Biochemist: The target is a CAP domain-containing protein from Mycobacteriales.

Target sequence: MSAIDGNVATIRGEQNITAQAATTEIPPQANALERLTNEQREAHDLPALATNELLRQSACHKAADMVKHDYFAHVAPDGTEPWHYFREAGYTYQHAGENLARNFTDDAAVVQAWMDSPTHRDNVLGDFEEQGTCSVEGVTVQHLGVRG

Starting nanobody: EVQLVESGGGLVQPGGSLRLSCAASGVTFSDAFMGWFRQAPGKGREFVATHYRFRNSWRTNYADSVKGRFTISRDNAGNSVYLQMNSLRAEDTAVYYCLFEDSGGAGSARANGYWGQGTQVTVSS

Modelled complex:
């Protein structure tokens, strides 16, 4: 069984501190989901999203939470919204988005399913600058952002 | 088109009760994740209650501030979720929003999070 879910929120002025990346400038290498996302963006004449390690950490924590508590939704059972994981990871955002997927057999199928769903496609093709993805035990999370 | 409509808010005295309803349309109710949030003027949105599936059982969770006073429930036949609010206090004054997320039962690949327009609850003597 495969399922996807997406949500977009705009939250302004949340935090003023970004990750301490200024002294070490080794860009993260894109994983397959991130590269496939950027292939879709290129096909629609949009700029590629830069991979961001804080967004990957945020995505991993969300995926792990869904596995641990056996739910699949943007809002956790205790009311925690996805944007909490951005803040927890230290990603200060002007805009943020989240796409979810589970039980897909490969990364190309995930991205295609998101593109076939209008709200998920809106996130994939959204006015974001950075992304990070993570999969834990068959649950996949894409976090999208614009730094604030 | 998915729509959520909250209703049942109003003005009530402290200690009183209200029952909020949230009707979903444009979706088929199944084992969707549902919840209630609230927002007082000048404050951020605050979690109130969730109703969700965990290891094949239905579960609920509540914010500490409402435990024992509020009860969330659902009606699969009517695509609705409810919030029974008893022993209301002034600090419960807020706009209440429902949340509906189809959490991807068998065969579902297109679950989305949806918020309603809100219903005002005012607790005042």

Structural biologist: All structures and binding effects discussed here are computed, and none is measured.

Biochemist: Numbering each chain sequentially, what does the nanobody mutation Ser103→Gly do in CDR3?

Structural biologist: The serine rests against the target's Phe72, and its backbone hydrogen-bonds to the target's Arg102. Predicted binding is about unchanged, so the starting design remains the reference. The pose shifts and the Phe72 contact goes, but the backbone bond survives, suggesting the side chain matters little.

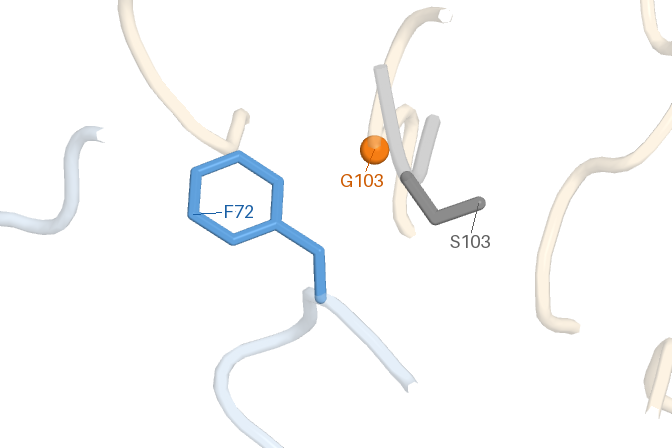
Ser103→Gly beside the target's Phe72, with the old side chain gray, the new one orange and target residues blue. Throughout, dashed lines are the polar contacts of just the one model drawn; some don't hold up in repeat predictions, and the text doesn't count them.

Biochemist: What about Asn112→Tyr, also in CDR3?

Structural biologist: The asparagine hydrogen-bonds to Thr119 in a target helix. The modelled interaction gets weaker, and the mutation is dropped. No reliable pose emerges, so it is only a guess that the ring is too bulky.

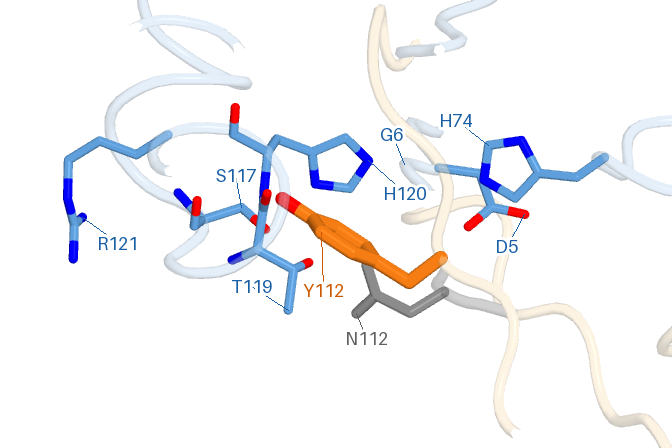
Asn112→Tyr overlaid on the earlier pose, near the target's Ser117, Thr119 and His120.

Biochemist: And Arg110→Leu in the same loop?

Structural biologist: The arginine lies against the target's Ser117. This variant is predicted to bind much more tightly and becomes the reference. Leucine nestles among the target's Ala101, Phe104, Ala113, Trp114 and His120, a largely nonpolar pocket that probably suits it better than a long, charged side chain. The nanobody's Gly107 and Ser108 also gain hydrogen bonds to the target's Asn103, and Ser108 meets its Phe104.

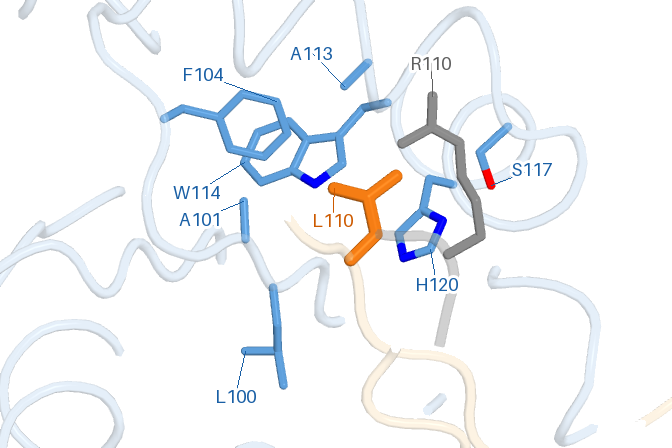
Arg110→Leu, with the old nanobody overlaid on the new pose, among the target's Ala101, Phe104, Ala113, Trp114 and His120.

Biochemist: With Leu110 carried forward, how does Tyr114→Thr in CDR3 fare?

Structural biologist: This tyrosine has no lasting contact with the target. The variant underperforms in silico. Threonine has none either, though the nanobody's Phe37 loses touch with the target's Glu81. The contacts don't really explain the result; perhaps the tyrosine supports the loop's shape.

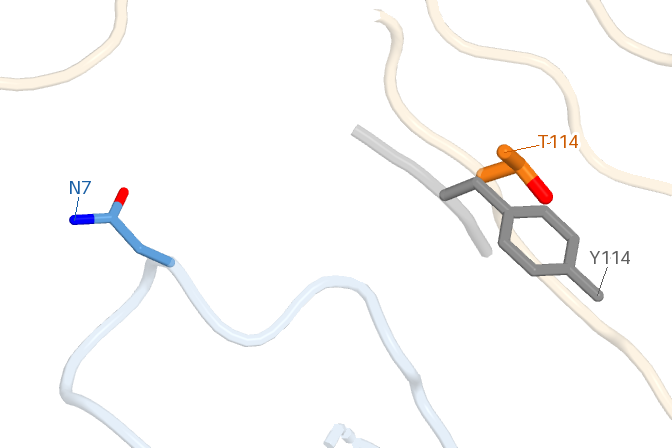
Tyr114→Thr near the target's Asn7.

Biochemist: What happens with Leu99→Tyr at the base of CDR3?

Structural biologist: The leucine sits on the target's Val75. Predicted binding is weaker. Tyrosine still reaches Val75, and the nanobody's Ala111 gains a hydrogen bond, but its Glu101 and Ser103 lose bonds and its Phe37 leaves the target's Glu81. The larger ring may nudge its neighbours out of place.

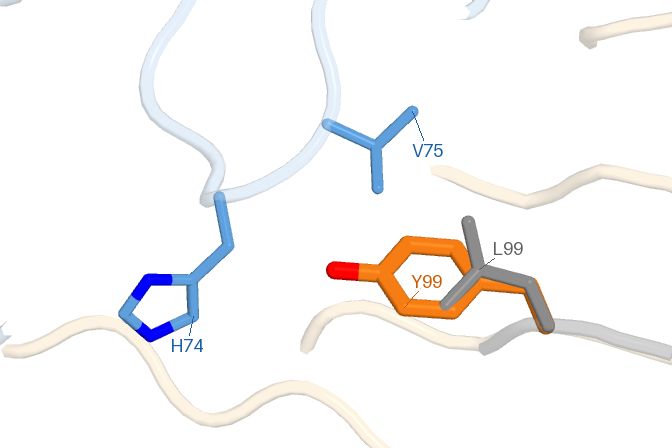
Leu99→Tyr beside the target's His74 and Val75.

Biochemist: How does Ser103→Gly behave alongside Leu110?

Structural biologist: The serine again touches the target's Phe72 and bonds through its backbone to Arg102. The modelled interaction holds about steady, and the reference keeps serine. Glycine preserves just the backbone bond, which again appears to be the more useful part.

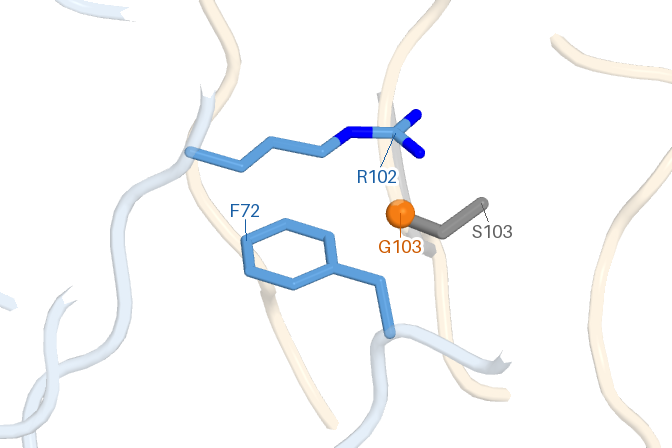
Ser103→Gly near the target's Phe72 and Arg102.

Biochemist: And Asn112→Tyr in this background?

Structural biologist: The asparagine still bonds to the target's Thr119. Predicted binding is much weaker. Tyrosine bonds to the target's Ser117 and leans on His120 instead, while the pose shifts and the nanobody's Gly107 and Ser108 lose their hold on the target's Asn103 and Phe104. Accommodating the ring seems to cost more than its new contacts return.

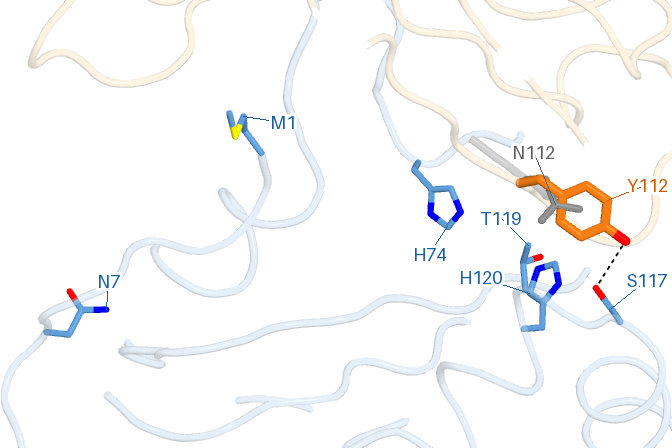
Asn112→Tyr near the target's Ser117, Thr119 and His120.

Biochemist: What does Ala111→Val do next door?

Structural biologist: The alanine fits against the target's Phe72 and Leu100, with a backbone hydrogen bond to His120. The variant is predicted to bind more weakly. Valine keeps all that and adds the target's His74, but the nanobody's Ser103 and Ser108 lose hydrogen bonds. A branched side chain probably pries the loop away from a snug site.

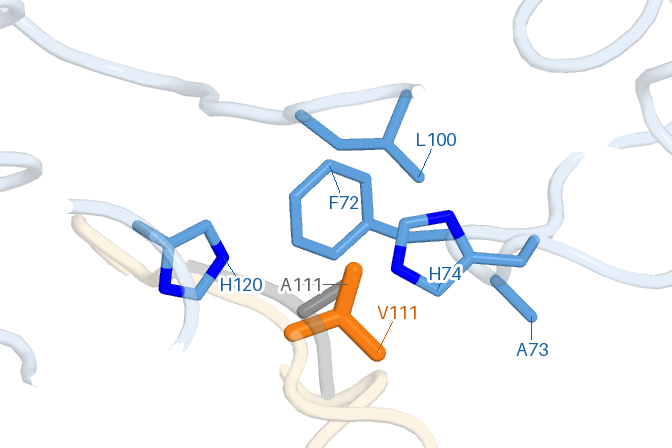
Ala111→Val among the target's Phe72, His74, Leu100 and His120.

Biochemist: The next step is Ala109→Leu, also in CDR3.

Structural biologist: This alanine touches Arg102 on a target strand, and their backbones are hydrogen-bonded. The modelled interaction gets weaker. The backbone pairing persists, but leucine lies against the target's Phe104. Despite new backbone bonds elsewhere, the nanobody's Gly107 and Ser108 release the target's Asn103, and its Phe33 leaves Ala73. The extra bulk likely distorts the loop.

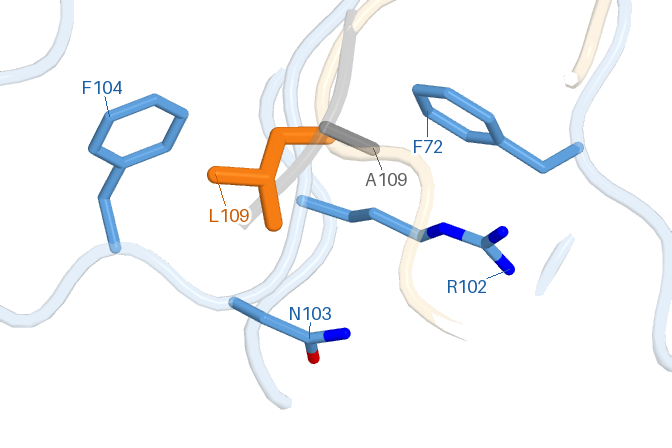
Ala109→Leu near the target's Arg102, Asn103 and Phe104.

Biochemist: How about Ser103→Val?

Structural biologist: Serine offers its contact with the target's Phe72 and its backbone bond to Arg102. Predicted binding is essentially level, so the reference stands. Valine retains both and reaches the target's Ala73, while the nanobody's Ala106 and Ala111 gain backbone bonds. Evidently more contacts need not mean a better prediction.

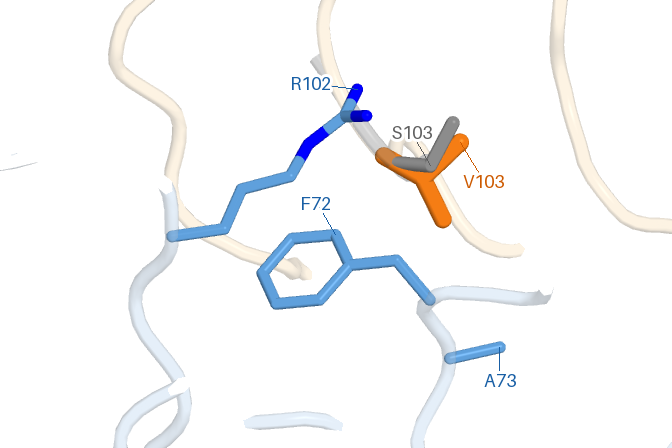
Ser103→Val beside the target's Phe72, Ala73 and Arg102.

Biochemist: What comes of Leu110→Phe?

Structural biologist: Leucine occupies the pocket formed by the target's Ala101, Phe104, Ala113, Trp114 and His120. The variant underperforms in silico. Phenylalanine touches Ala113, Ser117 and His120 but misses the rest, and a new bond from the nanobody's Arg55 to the target's Asp70 doesn't compensate. The rigid ring probably cannot settle as deeply, so shape seems to matter as well as hydrophobicity.

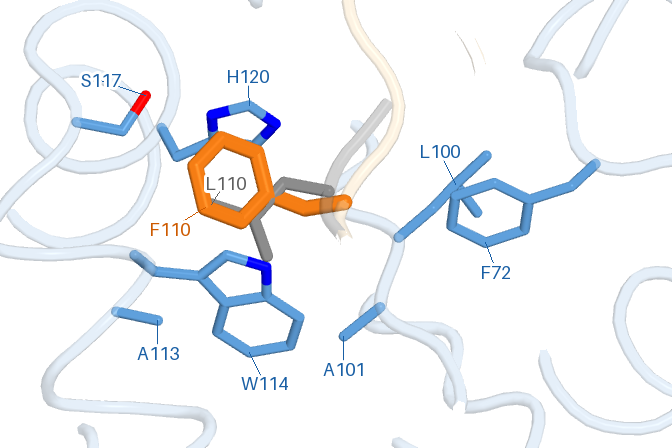
Leu110→Phe among the target's Ala101, Ala113, Trp114, Ser117 and His120.

Biochemist: And Gly104→Ser in CDR3?

Structural biologist: The glycine only grazes the target's Arg102. The modelled interaction is much the same, and glycine stays. Serine finds no stable partner, so this position appears to contribute little directly.

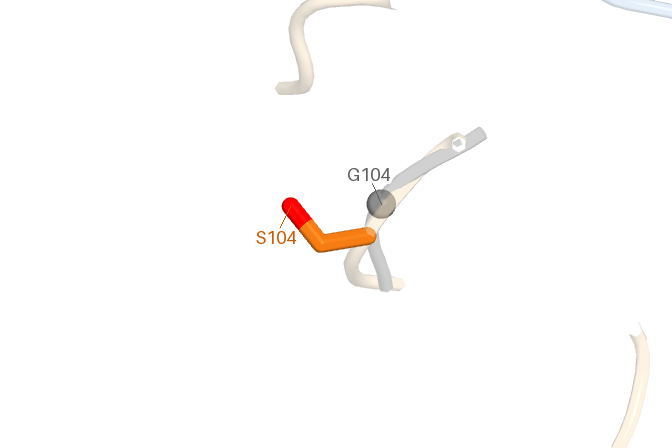
Gly104→Ser, with no target residue close enough to be drawn.

Biochemist: What does Ser103→Trp give?

Structural biologist: The serine has its usual partners, the target's Phe72 and Arg102. The variant is predicted to bind far more weakly. Tryptophan presses against both, but the backbone bond disappears, the pose moves, and the nanobody's Ser108 lets go of the target's Asn103. Glycine, serine and valine all keep that backbone bond, so the indole probably exceeds a size limit.

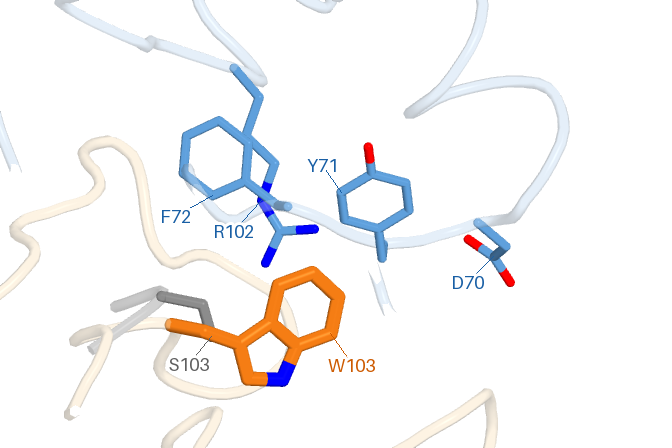
Ser103→Trp near the target's Tyr71, Phe72 and Arg102.

Biochemist: How does Asn112→Met fare?

Structural biologist: It replaces the asparagine bonded to the target's Thr119. The modelled interaction gets much weaker, and no trustworthy pose is found. Methionine is flexible but cannot supply the amide's hydrogen bonding. Taken with tyrosine, this suggests a need for a compact polar side chain.

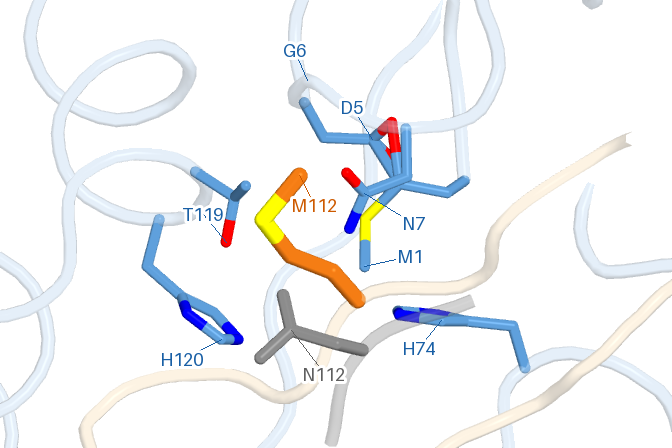
Asn112→Met overlaid on the earlier pose, near the target's His74, Thr119 and His120.

Biochemist: What about Ala109→Tyr?

Structural biologist: The alanine touches the target's Arg102 and pairs with its backbone. Predicted binding is weaker. Tyrosine keeps the pairing and lies on the target's Asn103 and Phe104, but the nanobody's Gly105, Gly107 and Ser108 lose hydrogen bonds. As with leucine, a larger side chain seems to displace the loop's own contacts.

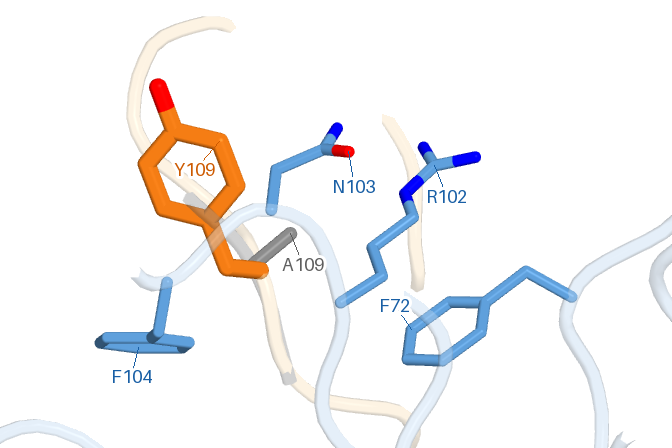
Ala109→Tyr near the target's Arg102, Asn103 and Phe104.

Biochemist: And Ala111→Phe?

Structural biologist: That alanine is tucked against the target's Phe72 and Leu100, with its backbone bonded to His120. The variant underperforms badly in silico. Its pose is too uncertain to read contacts from, but together with valine it suggests there is little room beyond a methyl group.

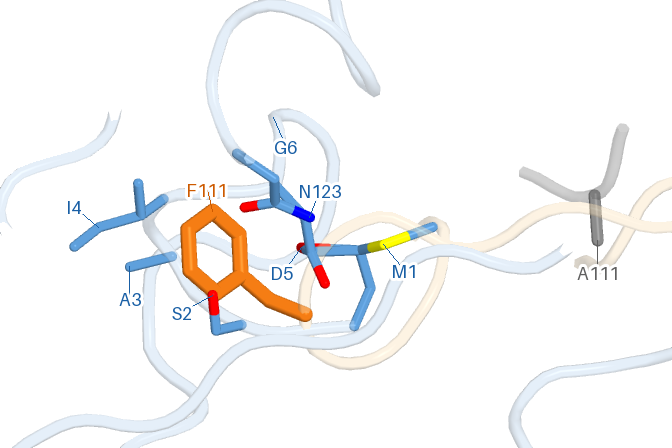
Ala111→Phe overlaid on the earlier pose, near the target's Ile4, Asp5 and Gly6.

Biochemist: What happens with Glu101→Thr in CDR3?

Structural biologist: The glutamate lies along the target's Ala73 and His74 and hydrogen-bonds to the backbone of His74 and Val75. Predicted binding is far weaker. Threonine keeps only the Ala73 contact. It is probably too short to replace a carboxylate that accepts bonds from backbone amides.

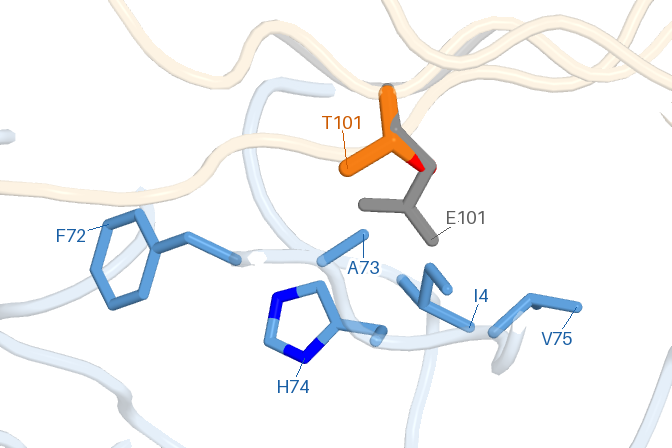
Glu101→Thr beside the target's Ala73, His74 and Val75.

Biochemist: What does Phe54→Ser do in CDR2?

Structural biologist: The phenylalanine rests on the target's Asp70. This variant outperforms the reference in silico and replaces it. Serine hydrogen-bonds to Asp70, and a hydroxyl likely suits that acidic residue better than a nonpolar ring does. The nanobody's Arg55 also gains a backbone bond and side-by-side contact with Asp70, and its Asn61 settles against the target's Pro77.

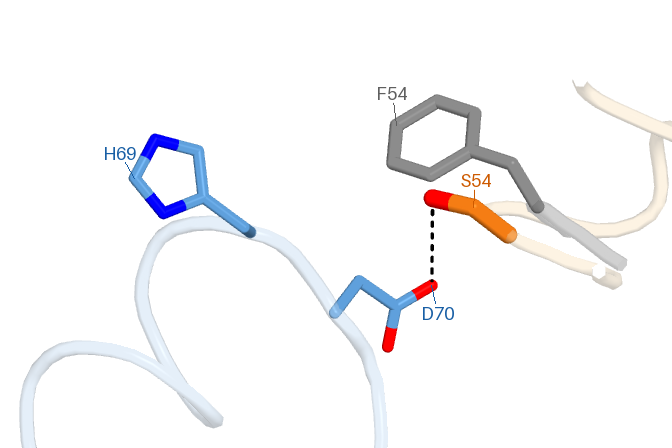
Phe54→Ser near the target's His69 and Asp70.

Biochemist: Which design is best overall?

Structural biologist: The one carrying Arg110→Leu and Phe54→Ser. It is predicted to bind much more tightly than the starting nanobody, and its interface is modelled with confidence.

Final sequence: EVQLVESGGGLVQPGGSLRLSCAASGVTFSDAFMGWFRQAPGKGREFVATHYRSRNSWRTNYADSVKGRFTISRDNAGNSVYLQMNSLRAEDTAVYYCLFEDSGGAGSALANGYWGQGTQVTVSS

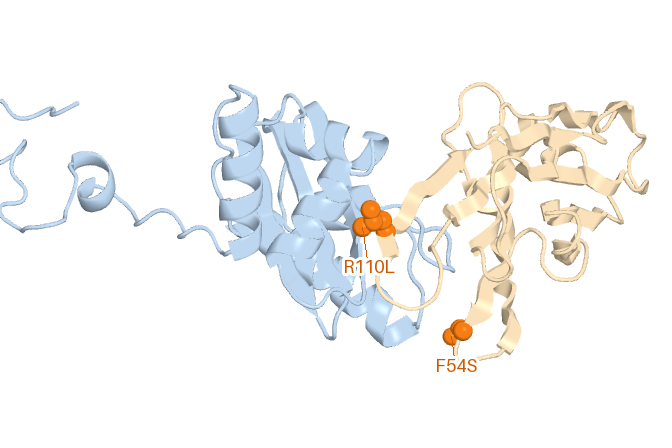
The final complex, with the target pale blue, the nanobody pale orange and the mutated side chains, Ser54 and Leu110, as orange spheres.

Biochemist: So what does this target want from a binder?

Structural biologist: The predictions favor leucine at nanobody position 110, filling the pocket around the target's Phe104 and Trp114 better than arginine or phenylalanine. They favor alanines on either side, at 109 and 111, where the backbone bonds to the target's Arg102 and His120. Among the nanobody's polar residues, they favor Glu101 for the target backbone at His74 and Val75, Asn112 for Thr119, and Ser54 for Asp70.

The nanobody's Phe33, Phe37, Phe47, Thr50 and Tyr52 cover the target loop from Ala73 to Gly79, and its Arg45 forms a salt bridge with the target's Glu81, though no step tests these positions. Its Leu99 and Tyr114 are best kept, while position 103 tolerates glycine or valine and 104 tolerates serine.

The main things to avoid are shortening the nanobody's Glu101 and adding bulk at its positions 99, 103, 109, 111 and 112, where large side chains tend to cost the modelled hydrogen bonds that hold CDR3 against the target.